Our target was a protein of the RidA family, from Alphaproteobacteria.

The target sequence, possibly one domain of the full protein: MTVHLSPYARNNEVVFTSGQGGFNEQGLIQGDIAEQTVRTLRCIEKLLAESDLTLADVGKTTVWLARAEDFAAFNSAYADVFGNHKPARTTVVSGLVVAGGLVEIEAIAWKHAVADAGTSKHG

We began with this 65-residue minibinder: SPLALMYFYMMLRQGIPDITDEQVKLSRILFRYYRERGMSLEETYERLSKMSLEELEREVERVQQ

Predicted complex (target, then binder):
């Protein structure tokens, strides 16, 4: 069986990660929601580093939680990792494909643009 | 490399959602064996993701002889 995905995709300066789960260094999904959240965000961090981005460059996250009762502990762990940086966020409850997974997160990230009058696709 | 191993685990977990801890552990042994011998990440994943637990066990025994 093959997996038809890339760990991330890049369009110019914007990086889109695939959804990440909280596997440890041995590839196992273990631990409570707080541990899995931290590992998930560290996986995202490593993917972003391929494009010289950090978690501070994340503009949007989408979060899938397996269980609604995990929200408070998830939110606390998530906030600890991001610190003062607050990406836009969607958080929903959903079944997760990966066994043992309590959380899955995907991120969209980009470098802050240097002002470049007349070349922005917003202009 | 650590990044390649992370990608490998991601692909295993998403490609084989019910993969057992034992299958992951055996796959890691073979991942190291094949990567050290020059097999690409994609070929290594393709080969290992097709093996049953029993096939993984036999291959590990073979490469450890």
């Amino acid at each position: 069986m093959t997996v038809h995905l890339s760990p991330y995709a890049r369009n110019n300066e914007v990086v889109f990660t695939s959804g990440q789960g909280g596997f440890n260094e041995q590839g196992l999904i273990q631990g409570d929601i707080a541990e899995q959240t931290v590992r998930t965000l560290r996986c995202i961090e490593k993917l972003l580093a391929e494009s010289d981005l950090t978690l501070a460059d994340v503009g949007k996250t989408t979060v899938w939680l397996a269980r609604a009762e995990d929200f408070a502990a998830f939110n606390s762990a998530y906030a600890d990792v991001f610190g003062n940086h607050k990406p836009a966020r969607t958080t929903v409850v959903s079944g997760l494909v990966v066994a043992g997974g309590l959380v899955e997160i995907e991120a969209i990230a980009w470098k802050h643009a240097v002002a470049d009058a007349g070349t922005s696709k917003h202009g | 490399s650590p990044l390649a191993l992370m990608y490998f685990y991601m692909m295993l977990r998403q490609g084989i959602p019910d993969i057992t801890d034992e299958q992951v552990k055996l796959s890691r042994i073979l991942f190291r064996y094949y990567r050290e011998r020059g097999m690409s990440l994609e070929e290594t994943y393709e080969r290992l993701s097709k093996m049953s637990l029993e096939e993984l066990e036999r291959e590990v025994e073979r490469v450890q002889q």

The site was mostly loops. Binder helix 1 lay across target P7, F23 and the helical residues C43, K46 and L47. The binder's next loop reached target V97 and A99, helix 2 met target G27 and L28, and helix 3 met the target's N-terminus.

All structures and effects here were computed from predicted interfaces, not measured. Each mutant was compared with the best design up to that point, the parent sequence.

## Mutant 1: L5Q/M10T/G15M

In binder helix 1, M10 rested on target L5, P7 and F23, G15 grazed target M1 and V3, and the binder's own L5 had no lasting contact. Per the model, L5Q/M10T/G15M probably lowered affinity sharply. No reliable pose emerged. Shortening M10 may have emptied a hydrophobic patch, but its effect was not isolated.

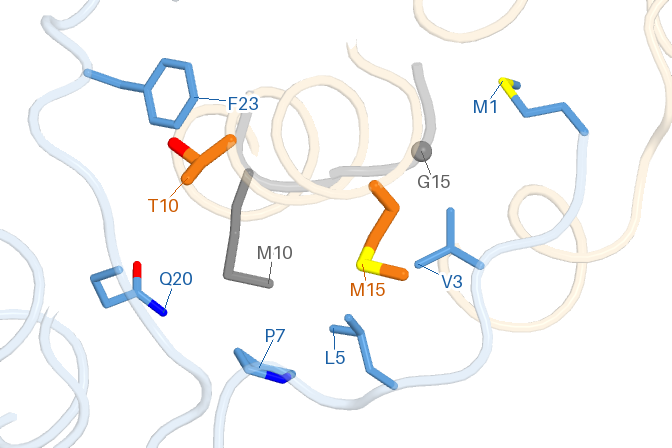
M10T and G15M, with old side chains gray and new ones orange, near target M1, V3, L5, P7 and F23 in blue. The close-ups each come from a single predicted structure, whose polar contacts are dashed; a bond that most other predictions lack is treated as absent in the text.

## Mutant 2: R13H

Binder R13, in helix 1, hydrogen-bonded to the backbone of target G27 and touched I29 and V98. Predicted binding after R13H improved. Histidine kept those contacts and added target F23, while binder D21 gained a hydrogen bond to target Q30. A compact ring perhaps suited these nonpolar neighbors better than a long, charged chain. R13H was carried forward.

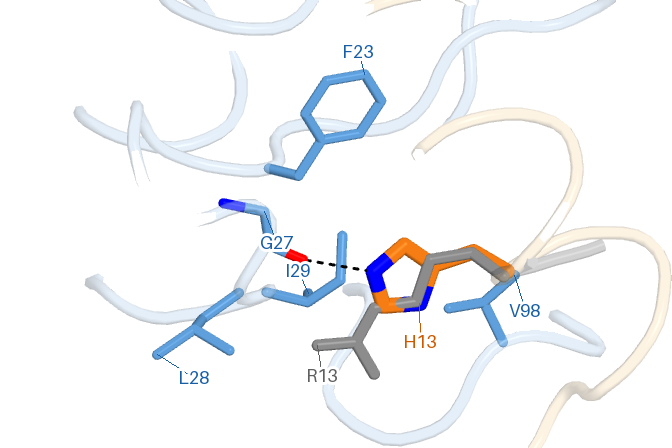
R13H beside target F23, G27, I29 and V98.

## Mutant 3: K25L

On helix 2, binder K25 leaned against target L28. What K25L did, basically, was boost predicted binding. Leucine still met L28 and also reached target Q26, plausibly offering a better hydrophobic match than lysine. K25L joined the parent sequence.

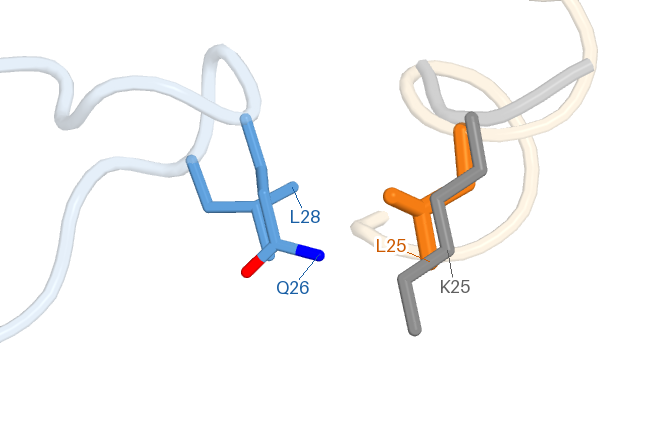
K25L beside target Q26 and L28.

## Mutant 4: P17E/R28K/Y45E

Binder loop residue P17 touched target V97 and shared a backbone hydrogen bond with A99. R28, in binder helix 2, brushed target E25, and Y45, in helix 3, met target V3 and hydrogen-bonded to the M1 backbone. For the binder carrying P17E/R28K/Y45E, modelled association was strongly disfavored relative to the parent sequence. Its placement was uncertain, so we can only suspect the exchange of two contacting rings for charges.

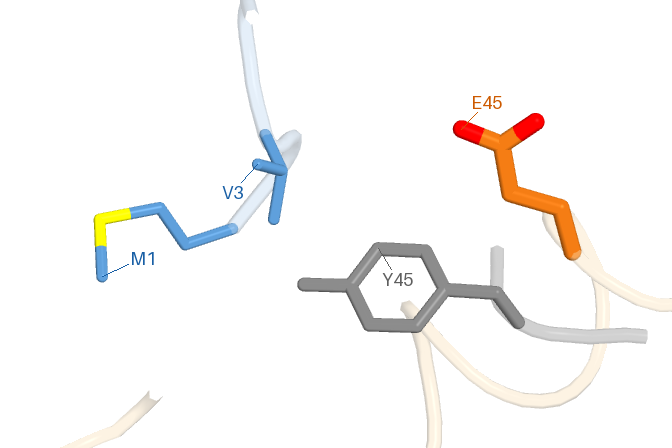
Y45E, laid onto the parent's pose, near target M1 and V3.

## Mutant 5: Y7W/M10S/I16Y

In binder helix 1, Y7 covered target P7 and L47, and M10 now touched target P7 and Q20. Binder loop residue I16 had no regular partner. With Y7W/M10S/I16Y, the binder was predicted to rank far below the parent sequence. Tryptophan lost L47, and serine lost P7, though it touched target F23 and hydrogen-bonded to Q20. The new tyrosine bonded to the backbone of target M1, while the bond to target Q30 disappeared. The added hydrogen bonds apparently could not repay the losses.

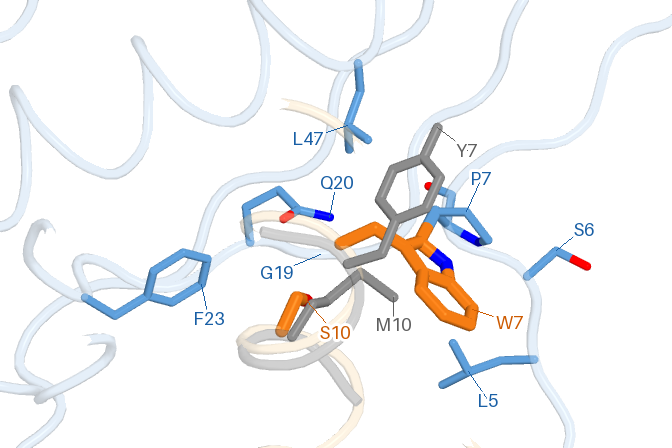
Y7W and M10S near target P7, Q20, F23 and L47.

## Mutant 6: D18W

Binder D18, in the loop, only skimmed target A99. The predicted verdict on D18W was a large setback, with no dependable pose. So faint a contact does not explain this, although aspartate may have helped shape the loop.

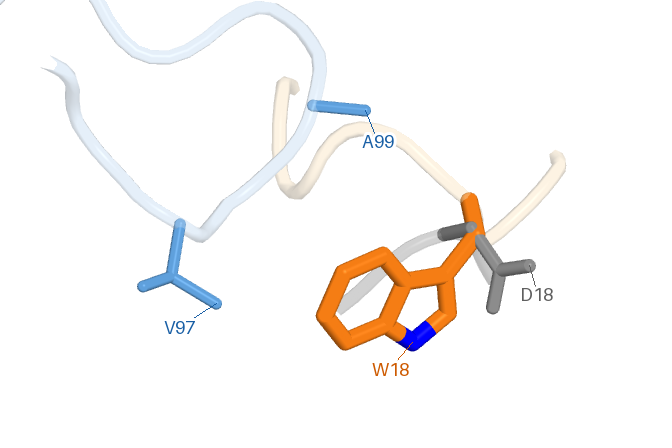
D18W, laid onto the parent's pose, near target V97 and A99.

## Mutant 7: Y9E/I16K/Y45H

Binder Y9, in helix 1, lay on target F23, Q26 and G27 and hydrogen-bonded to the Q26 backbone. Binder I16 had no steady partner, and Y45 met target M1 and V3. Per the model, Y9E/I16K/Y45H probably weakened affinity greatly. The binder could not be placed reliably. Putting a charge beside target F23 is one possible cause, though all three mutations remain suspects.

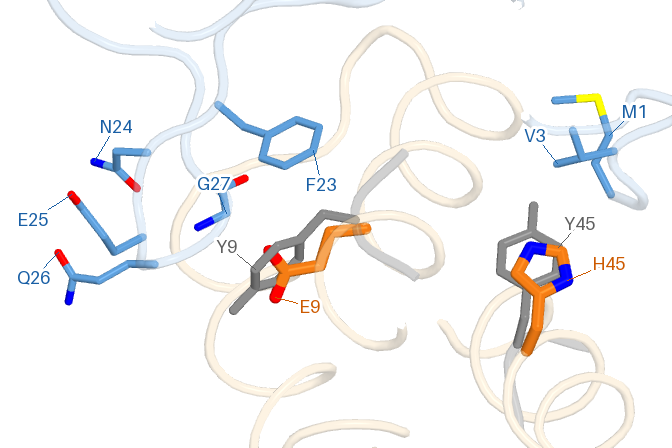
Y9E and Y45H, laid onto the parent's pose, with target M1, V3, F23, Q26 and G27.

## Mutant 8: M10L

Here binder M10, which touched target P7 and Q20, changed alone. Computed binding after M10L deteriorated. Leucine kept both contacts and added target L5, but binder D21 lost its bond to target Q30. Hydrophobicity alone seemed insufficient, and methionine's flexible, unbranched chain may have fitted better.

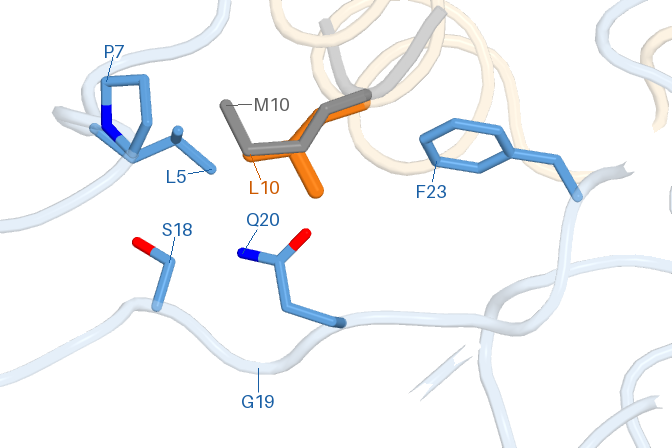
M10L among target L5, P7, Q20 and F23.

## Mutant 9: L3I/D18E/V24K

Binder L3, in helix 1, touched target E50, binder D18 grazed target A99, and V24, in binder helix 2, sat against target G27 and L28. What L3I/D18E/V24K did was reduce predicted binding severely, leaving no trustworthy pose. Lysine may have been too long and polar for valine's place, but the other mutations could also have contributed.

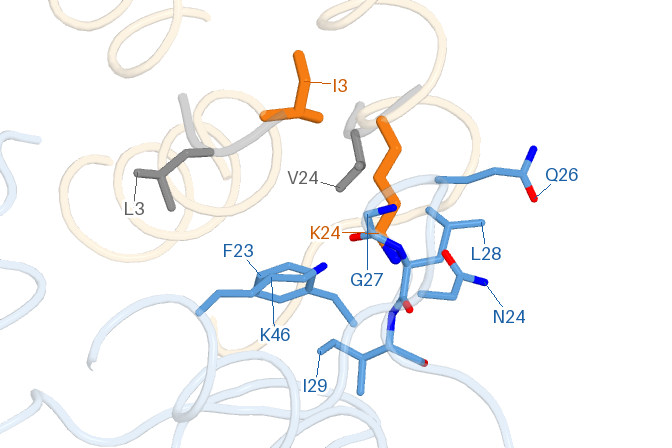
V24K and L3I, laid onto the parent's pose, with target G27, L28 and K46.

## Mutant 10: Y9W

Binder Y9 combined packing against target F23, Q26 and G27 with its bond to the Q26 backbone. For the binder carrying Y9W, predicted association was disfavored relative to the parent sequence. Tryptophan kept the packing and reached target E25, and contacts appeared elsewhere, but that hydrogen bond was gone. Tyrosine's hydroxyl may have been worth more than a larger ring.

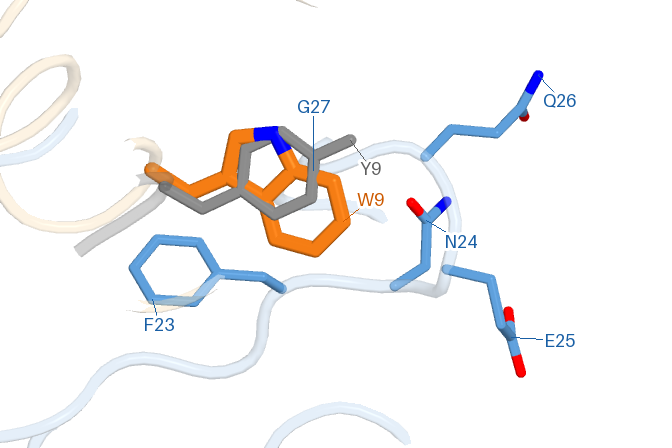
Y9W against target F23, E25, Q26 and G27.

## Mutant 11: Y7D

Binder Y7 bridged target P7 and L47. With Y7D, the binder likely ranked far below the parent sequence in modelled binding. Aspartate held no lasting contact. Despite gains elsewhere, binder M10, Q14 and D21 lost contacts with target P7, L5 and Q30, respectively. The tyrosine ring probably helped seat helix 1 on a nonpolar surface ill suited to a short acid.

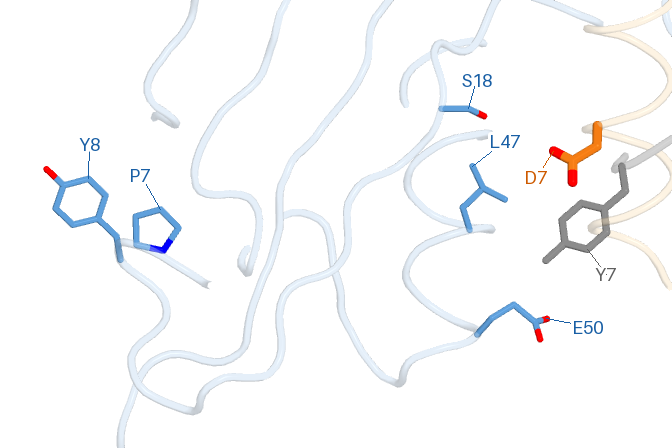
Y7D near target P7, L47 and E50.

## Mutant 12: L25I

Binder L25 touched target Q26 and L28. In sum, L25I was a predicted setback. Isoleucine lost Q26 and scarcely reached L28, suggesting that branching nearer the backbone put its bulk too far from the target.

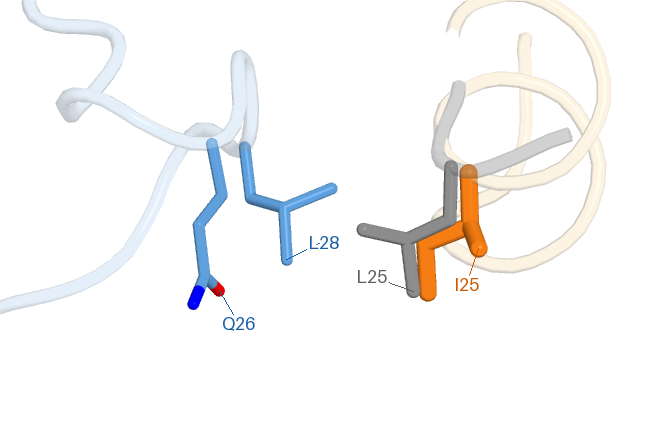
L25I beside target Q26 and L28.

## Mutant 13: P17A

Binder P17 held the loop against target V97 and A99. Per the model, P17A probably lowered affinity. Alanine kept neither the packing nor the backbone hydrogen bond. Proline's ring likely supplied both a contact surface and the rigidity to align that bond.

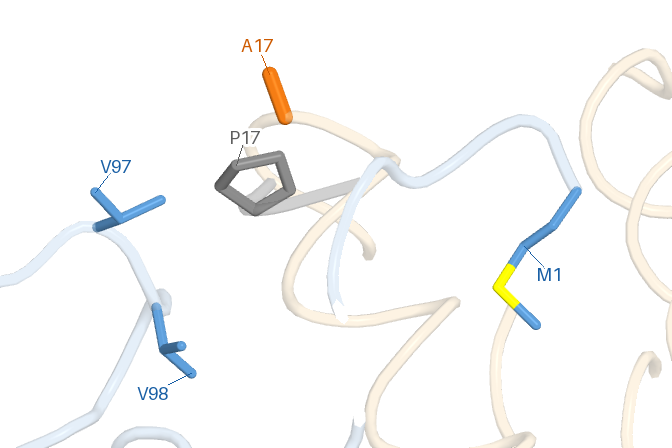
P17A near target M1, V97 and V98.

## Mutant 14: E46F

On helix 3, binder E46 made only glancing contact with target T2. Predicted binding after E46F deteriorated steeply, and no convincing pose remained. The contacts offer little explanation for this.

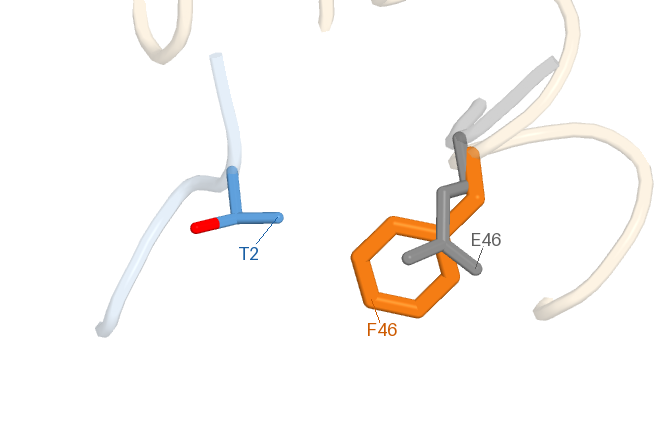
E46F, laid onto the parent's pose, beside target T2.

## Mutant 15: M6F/E36K/T44V

Binder M6, in helix 1, nestled among target F23, C43, K46 and L47. Binder E36 and T44, in helices 2 and 3, had no consistent target contact. What M6F/E36K/T44V did, basically, was boost computed binding. Phenylalanine kept methionine's partners, and the other two stayed off the interface. Binder M10 picked up target F23, while binder H13 let go of target V98. An aromatic ring may have filled the pocket better, but no mutant isolated it. All three mutations were carried forward.

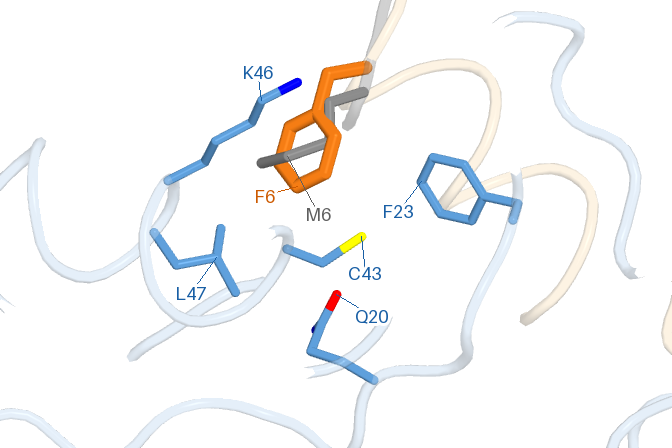
M6F among target F23, C43, K46 and L47.

## Mutant 16: V24L

Binder V24 rested on target G27 and L28. For the binder carrying V24L, modelled association was disfavored relative to the parent sequence. Leucine touched the same residues, so the contacts give no reason. Space beside this target loop may simply have been tight.

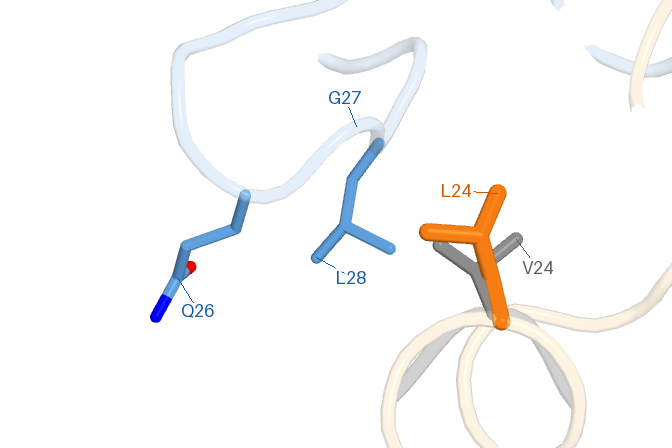
V24L against target Q26, G27 and L28.

## The final design and what this target wants

The best design carried M6F/R13H/K25L/E36K/T44V. It had a confidently predicted interface and was expected to bind far better than the start.

Its sequence: SPLALFYFYMMLHQGIPDITDEQVLLSRILFRYYRKRGMSLEEVYERLSKMSLEELEREVERVQQ

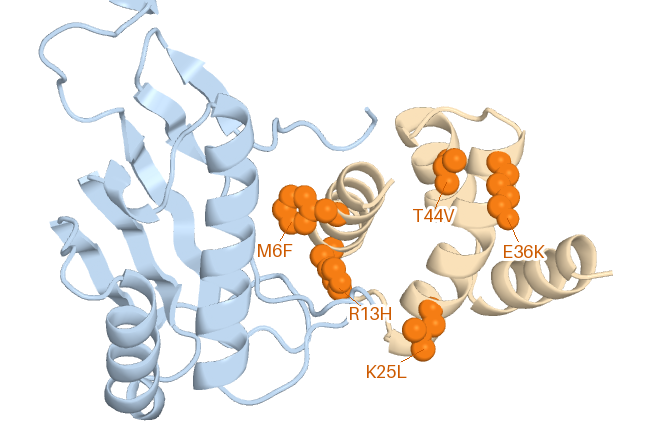
The final complex, with the target pale blue, the binder pale orange and side chains that differ from the start as orange spheres.

So what should we take away? The predictions favored a binder whose helix 1 covered the nonpolar surface around target P7, F23 and L47. That meant a large hydrophobic residue at binder position 6, phenylalanine in the best design, with tyrosine at 7 and flexible methionine at 10. Tyrosine at 9 and histidine at 13 each paired ring packing on target F23 with a hydrogen bond to the target's backbone, and binder Q14, never varied, bonded to the backbone of target G19.

Beyond that helix, the predictions favored proline at binder position 17 against target V97 and A99, and a small valine at 24 and leucine at 25 against target L28. Binder D21 supplied a hydrogen bond to target Q30, while binder Y45 and E46 met the target's N-terminus.

They argued against an acid at binder position 7, alanine at 17, and bulky aromatics at 18 or 46, however peripheral those two looked. Charges at 9, 17, 24 and 45 appeared only in combined mutants, so that warning is weaker. Even the conservative swaps Y9W, M10L, V24L and L25I lowered predicted binding, suggesting that this target cared about a side chain's shape as well as its chemistry.